A tryptophan on a helix, with an arginine on a nearby strand, marks this site on a Burkholderiales coenzyme Q-binding COQ10 START domain-containing protein. The binder is a nanobody, numbered sequentially along its chain. All structures and binding outcomes here are computed predictions, not measurements.

Target sequence: MSPTRFVLISRWRLHCPAPQVWALLTHLEGWPQWWPHVREVNIIKRSLPGQTGTHAQLTWQTALGYQLTIDALNTRTERHPDGHGEIEGQSNGDLRGHGLWLIDPVSPDVVDVTYRYQVELTRPWMRRFAPVLRGLFAWNHFTVMRAGAIGMARRLRCEVSEIANWRGGTA

Starting nanobody, the first baseline: QVQLAESGGGLVQPGGSLRLSCSASGGTFDYLIMGWYRQAPGKQRELVASIAPGPGSITNYADSVKGRFTISRDNVEKRVYLEMNNLKPEDTAVYYCNAIEDFTEYWGQGTQVTVSS

This is the structural model for those sequences.
Amino acid sequence: MSPTRFVLISRWRLHCPAPQVWALLTHLEGWPQWWPHVREVNIIKRSLPGQTGTHAQLTWQTALGYQLTIDALNTRTERHPDGHGEIEGQSNGDLRGHGLWLIDPVSPDVVDVTYRYQVELTRPWMRRFAPVLRGLFAWNHFTVMRAGAIGMARRLRCEVSEIANWRGGTA
Amino acid sequence: QVQLAESGGGLVQPGGSLRLSCSASGGTFDYLIMGWYRQAPGKQRELVASIAPGPGSITNYADSVKGRFTISRDNVEKRVYLEMNNLKPEDTAVYYCNAIEDFTEYWGQGTQVTVSS
């Protein structure tokens, strides 16, 4: 796999009902309130009812001291009667890729949240140094994701009992 | 699709109180983030209050209404309320019920609130 491309997977076990997690994830402008690394969310276009295409620009503060600006486009949002759900999107800007959230209720009060991010670096300095720095970039992503899990649990006044991170293809 | 209907607007004296109500249908209420926005003539629509689903029903308020307005939700009746106390002339606006479901935003038709002596 090219050193500028990553498959990054995180899974959180949260002790709260799935609808609360879903509502928090689909309310993009609320992310800065609970996700410490999300500095700003600007809704560019909100899709019409029954459609996809909501587009937001997110400013992320990395654990490495710099910021990333990423355009996120929601391309699929599906909820099933049993509470399972999927949120799919494309990202562009400082990172280009494809993201998939899976919300998997384990019980009425416990939900597993999985995020799979398939991504390529776009900034010239990041691409140039990726062979040396790819481990650090992956570490940053997982640090941001861990903070997200903890921030969500705090916001929802629930417990996170598991945070697992791995690179795709090696799990 | 979610459909929203507001009620409870009207004319009230400064210092008075009103309670707005919004009914939601057509969606899964347990998944909705509900809120109230307002728009005064010639101004941009602004958030007044929002309330998330679930235990604790996490709320947010605009600084201009903190301590005076209270948002609440009734998951059985599928309604959201805005209790407005100590009303001021600057609270005069059309108040809109808002819901977010699955990245999609829904709006009610609005209800007029006028604070005047």

## Step 1: G54T and D102W

The binder's G54 (CDR2) grazes target Q20. Its D102 (CDR3) hydrogen-bonds to W22, packs against W22 and T77, and salt-bridges R79. Do G54T and D102W improve, impair or maintain binding?

Prediction: They likely impair it greatly and are dropped. No reliable pose emerges. Tryptophan cannot keep the salt bridge, though either mutation could be responsible.

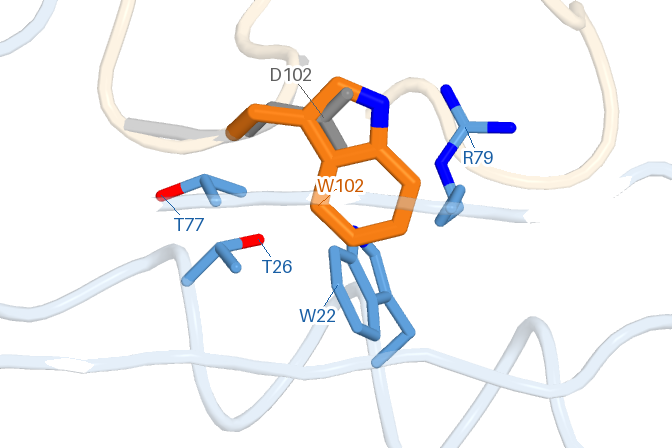
D102W overlaid on the baseline pose near W22, T77 and R79, with the old side chain gray, the new orange and target residues blue. Here and below, any dashes link polar atoms that lie close in one sampled model; the text counts only contacts that most of the models share.

## Step 2: D102L

Binder D102 again faces target W22, T77 and R79. Does D102L retain, exceed or fall short of the baseline's binding?

Prediction: It falls short, with no dependable pose, and is discarded. Leucine is similar in size, so the lost charge and hydrogen bond probably explain the decline.

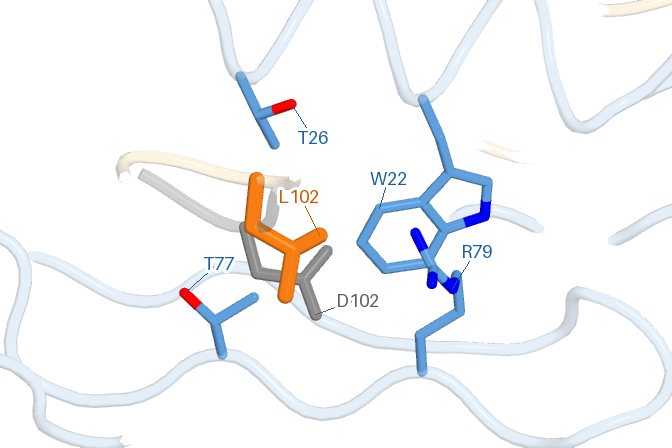
D102L beside target W22, T77 and R79.

## Step 3: I33V and T104R

Binder I33 (CDR1) rests on target A23 and H27, and T104 (CDR3) on P49. Are I33V and T104R likely to reinforce the interaction?

Prediction: Yes, and both enter the baseline. V33 keeps its partners, while R104 adds target L48 and a hydrogen bond to Q51's backbone. Arginine's reach may help, but neither mutation is tested alone.

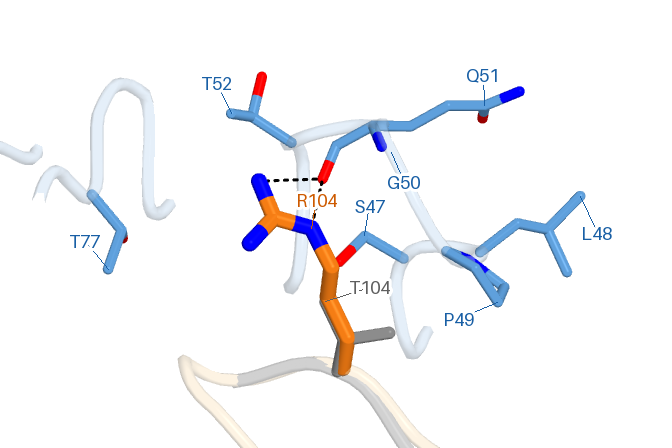
T104R beside target L48, P49 and Q51.

## Step 4: I58G and R104T

Binder I58 (CDR2) packs against target R155, and R104 meets L48, P49 and Q51. Do I58G and R104T make a stronger binder?

Prediction: Yes, stronger, and both are kept. T104 touches only P49, but the backbones of binder G58 and T59 now hydrogen-bond to R155. Removing a side chain may let CDR2 approach more closely, offsetting the lost arginine contacts.

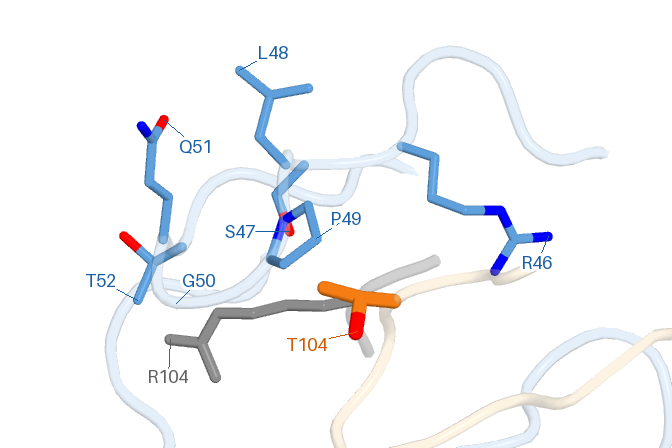
R104T beside target L48, P49 and Q51.

## Step 5: D102L

In this baseline, binder D102 still engages target W22 and R79. Does D102L improve, impair or maintain binding here?

Prediction: It likely impairs binding severely and is rejected. The complex has no trustworthy pose, again suggesting that leucine cannot replace the carboxylate's polar contacts.

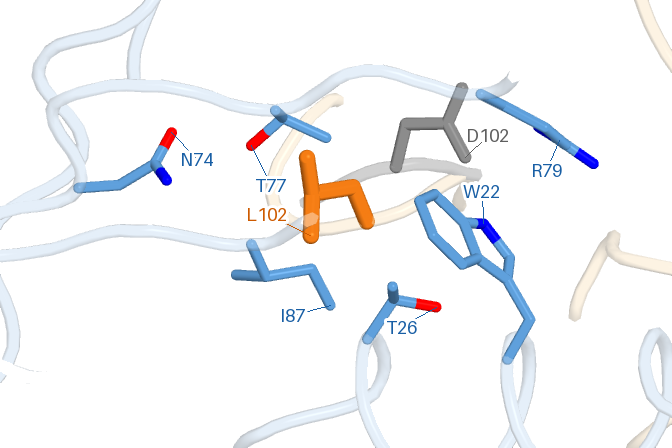
D102L among target W22, T77 and R79.

## Step 6: Y31F and P55L

Binder Y31 (CDR1) lies against target P19, W22 and R79, while P55 (CDR2) brushes Q20. Does the Y31F, P55L variant retain, exceed or fall short of the baseline's binding?

Prediction: It falls far short, without a credible pose, so the baseline stands. Losing tyrosine's hydroxyl or proline's rigidity could be the cause.

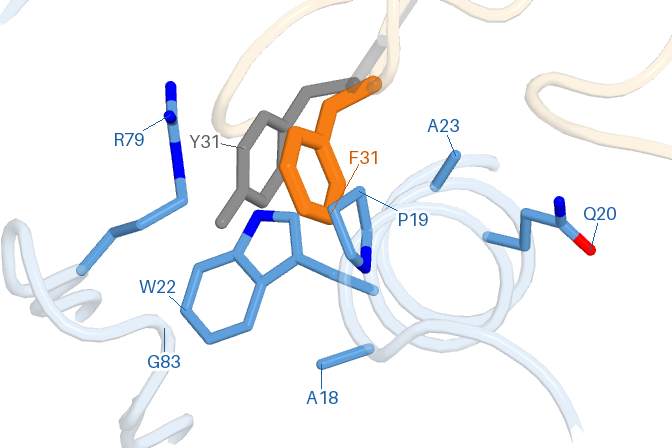
Y31F overlaid on the baseline pose near target P19, W22 and R79.

## Step 7: T28Y and D102Y

Binder T28 (CDR1) skims target R79, and D102 pairs with W22 and R79. Are T28Y and D102Y likely to reinforce the interaction?

Prediction: No, they likely undermine it badly and are dropped. No pose is reliable. Tyrosine can hydrogen-bond but lacks aspartate's charge, although T28Y may also contribute.

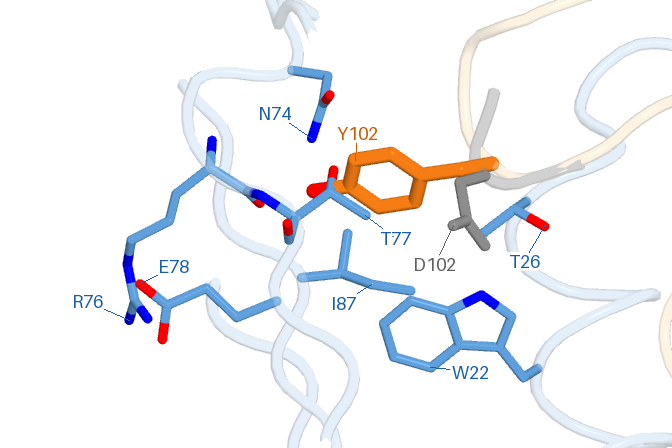
D102Y overlaid on the baseline pose near target W22, T77 and I87.

## Step 8: G56L

Binder G56 (CDR2) lightly touches target R155, L156 and R157. Is the G56L variant a stronger binder?

Prediction: No, it is much weaker and is set aside. The pose shifts, and L56 finds no lasting partner. The loop may need glycine's small size or backbone freedom.

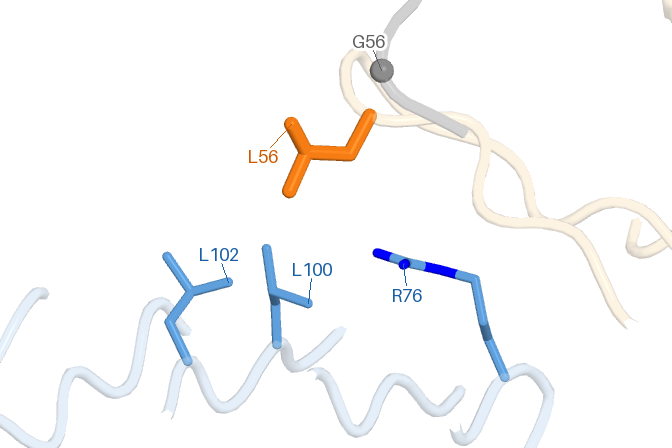
G56L, with the old binder overlaid on the new pose, near target R76, L100 and L102.

## Step 9: T59N and I100K

The backbone of binder T59 (CDR2) hydrogen-bonds to target R155, and I100 (CDR3) leans on H27. Do T59N and I100K improve, impair or maintain binding?

Prediction: They likely impair it sharply, and neither is kept. The pose is uncertain. Lysine may suit a hydrophobic contact poorly, but its effect cannot be separated from T59N's.

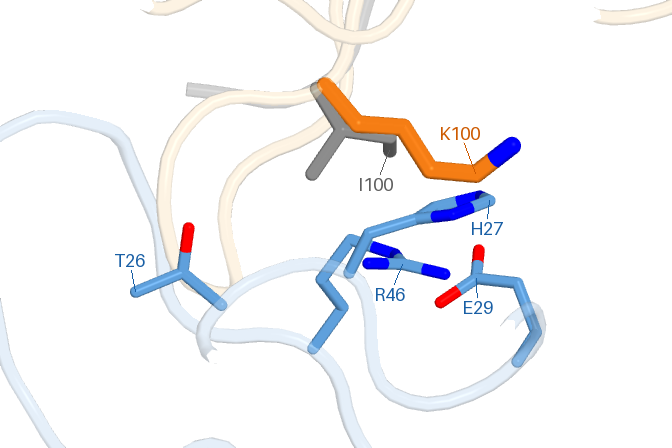
I100K overlaid on the baseline pose near target H27, E29 and R46.

## Step 10: Y31F and G56K

Binder Y31 covers target P19, W22 and R79, and G56 borders R155, L156 and R157. Does the Y31F, G56K variant retain, exceed or fall short of the baseline's binding?

Prediction: It falls far short, lacks a convincing pose and is discarded. Lysine would bring bulk and positive charge near two target arginines. The role of Y31F remains unresolved.

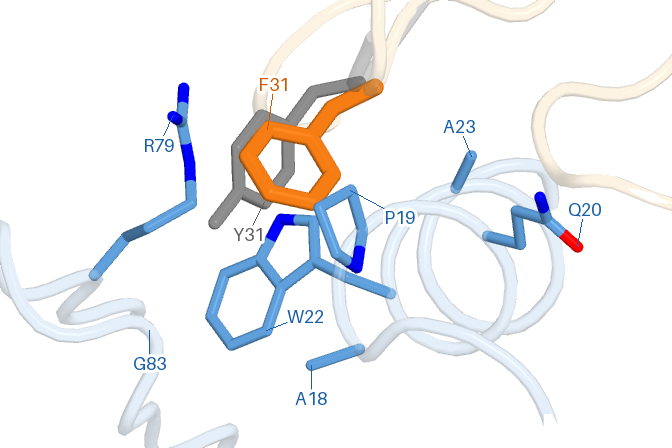
Y31F overlaid on the baseline pose beside target P19, W22 and R79.

## Step 11: G58N and T104V

Binder G58 shares a backbone hydrogen bond with target R155, and T104 sits on P49. Are G58N and T104V likely to reinforce the interaction?

Prediction: Yes, and both carry forward. N58 packs against R155, though the backbone bonds from binder positions 58 and 59 disappear. V104 stays on P49, where swapping a hydroxyl for a methyl may suit the nonpolar ring. Either mutation could supply the gain.

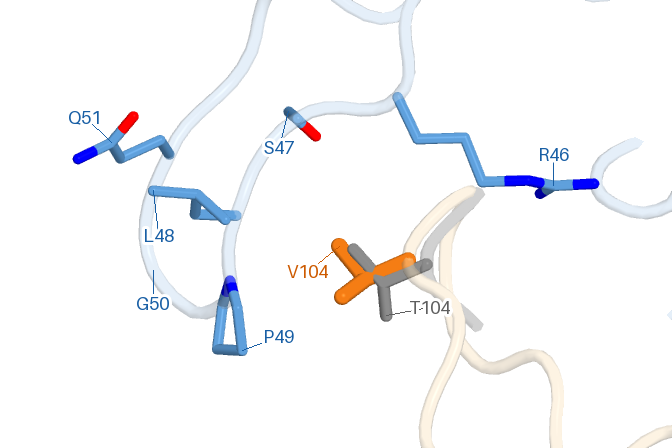
T104V beside target L48 and P49.

## Step 12: T59S

Binder T59 now only grazes target R155. Is the T59S variant a stronger binder?

Prediction: Yes, stronger, and it becomes the baseline. S59 touches R155 just as faintly, so the contacts do not explain the gain.

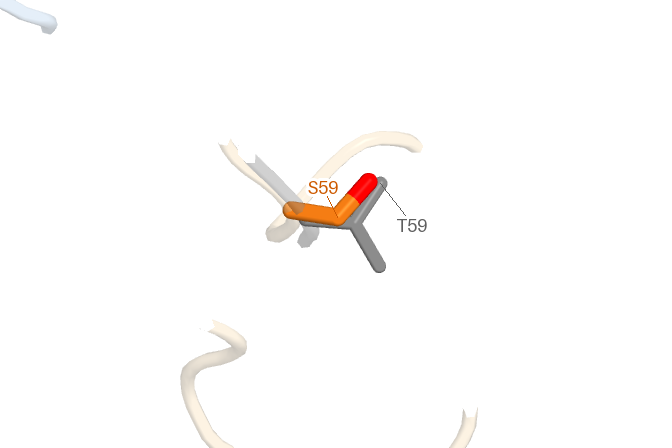
T59S, with no target residue close enough to draw.

## Step 13: N58G and D102L

Binder N58 now just brushes target R155, while D102 engages W22, T77 and R79. Do N58G and D102L improve, impair or maintain binding?

Prediction: They likely impair it, and the baseline holds. G58 still brushes R155. L102 packs against all three of aspartate's partners, but without the hydrogen bond or salt bridge. Binder D30 gains contact with P19, and F103 a backbone bond to T26, yet these apparently fail to compensate.

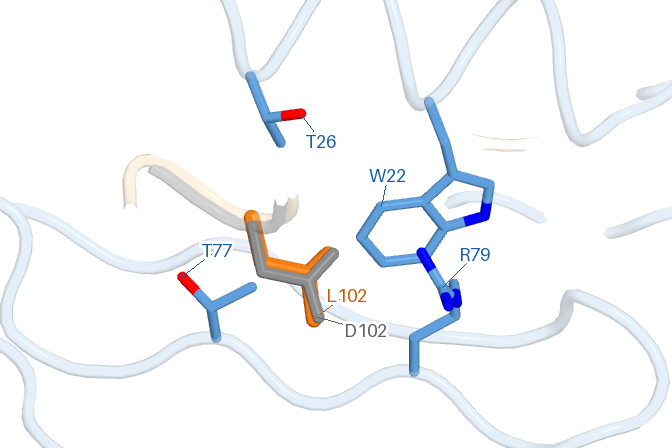
D102L against target W22, T77 and R79.

## Step 14: V33P and G54M

Binder V33 contacts target A23 and H27, and G54 skims Q20. Does the V33P, G54M variant retain, exceed or fall short of the baseline's binding?

Prediction: It falls far short and is dropped, with no dependable pose. Proline may distort the binder's backbone, or methionine may crowd the target's helix.

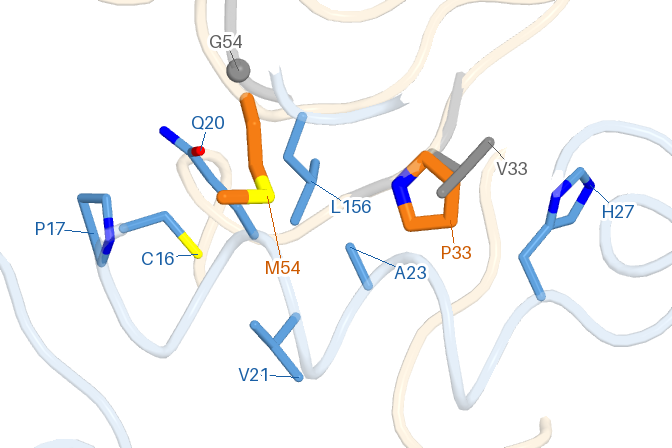
G54M and V33P overlaid on the baseline pose near target Q20, A23 and H27.

## Step 15: F103L and E105D

In the binder's CDR3, F103 packs against target T26, L28, N74, T77 and I87, with a backbone hydrogen bond to T54. E105 salt-bridges R46 but lies near the like-charged E29. Are F103L and E105D likely to reinforce the interaction?

Prediction: No, they likely undermine it, and neither is kept. D105 preserves the salt bridge and L103 the backbone bond, but leucine loses T77 and I87. A less completely filled pocket is a plausible cause, though untested alone.

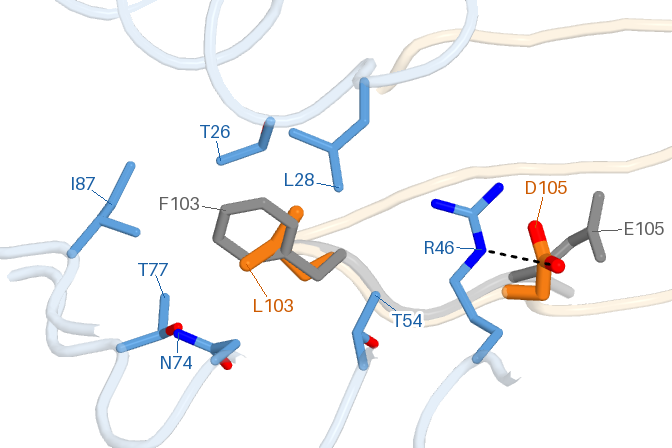
F103L and E105D among target T26, L28, R46, T77 and I87.

## What the target wants

The best design comes from step 12 and carries I33V, I58N, T59S and T104V. It has a confidently modelled interface and is predicted to bind far better than the start.

Final sequence: QVQLAESGGGLVQPGGSLRLSCSASGGTFDYLVMGWYRQAPGKQRELVASIAPGPGSNSNYADSVKGRFTISRDNVEKRVYLEMNNLKPEDTAVYYCNAIEDFVEYWGQGTQVTVSS

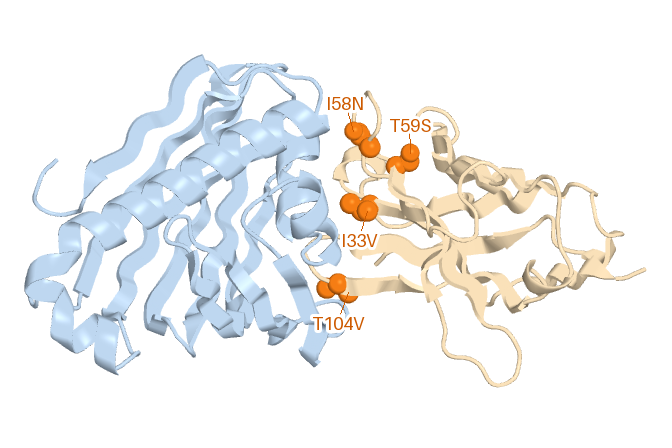
The final complex, with the target pale blue, the binder pale orange and side chains that differ from the start as orange spheres.

The predictions favor a binder anchored by CDR3: aspartate at 102 for target W22 and R79, a large aromatic at 103 reaching T77 and I87, and acids at 101 and 105 for R79 and R46. Around this core, the best design sets Y31 against target P19, W22 and R79, with hydrophobic V33 and I100 at H27 and V104 on L48 and P49. Serine is favored over threonine at binder position 59, for unclear reasons.

The predictions argue most clearly against leucine at binder positions 102 and 56. More tentatively, since the evidence comes from paired mutations, they favor keeping Y31, G54 and P55, and avoiding proline at 33, lysine at 56 or 100, aromatics at 102 and a smaller side chain at 103.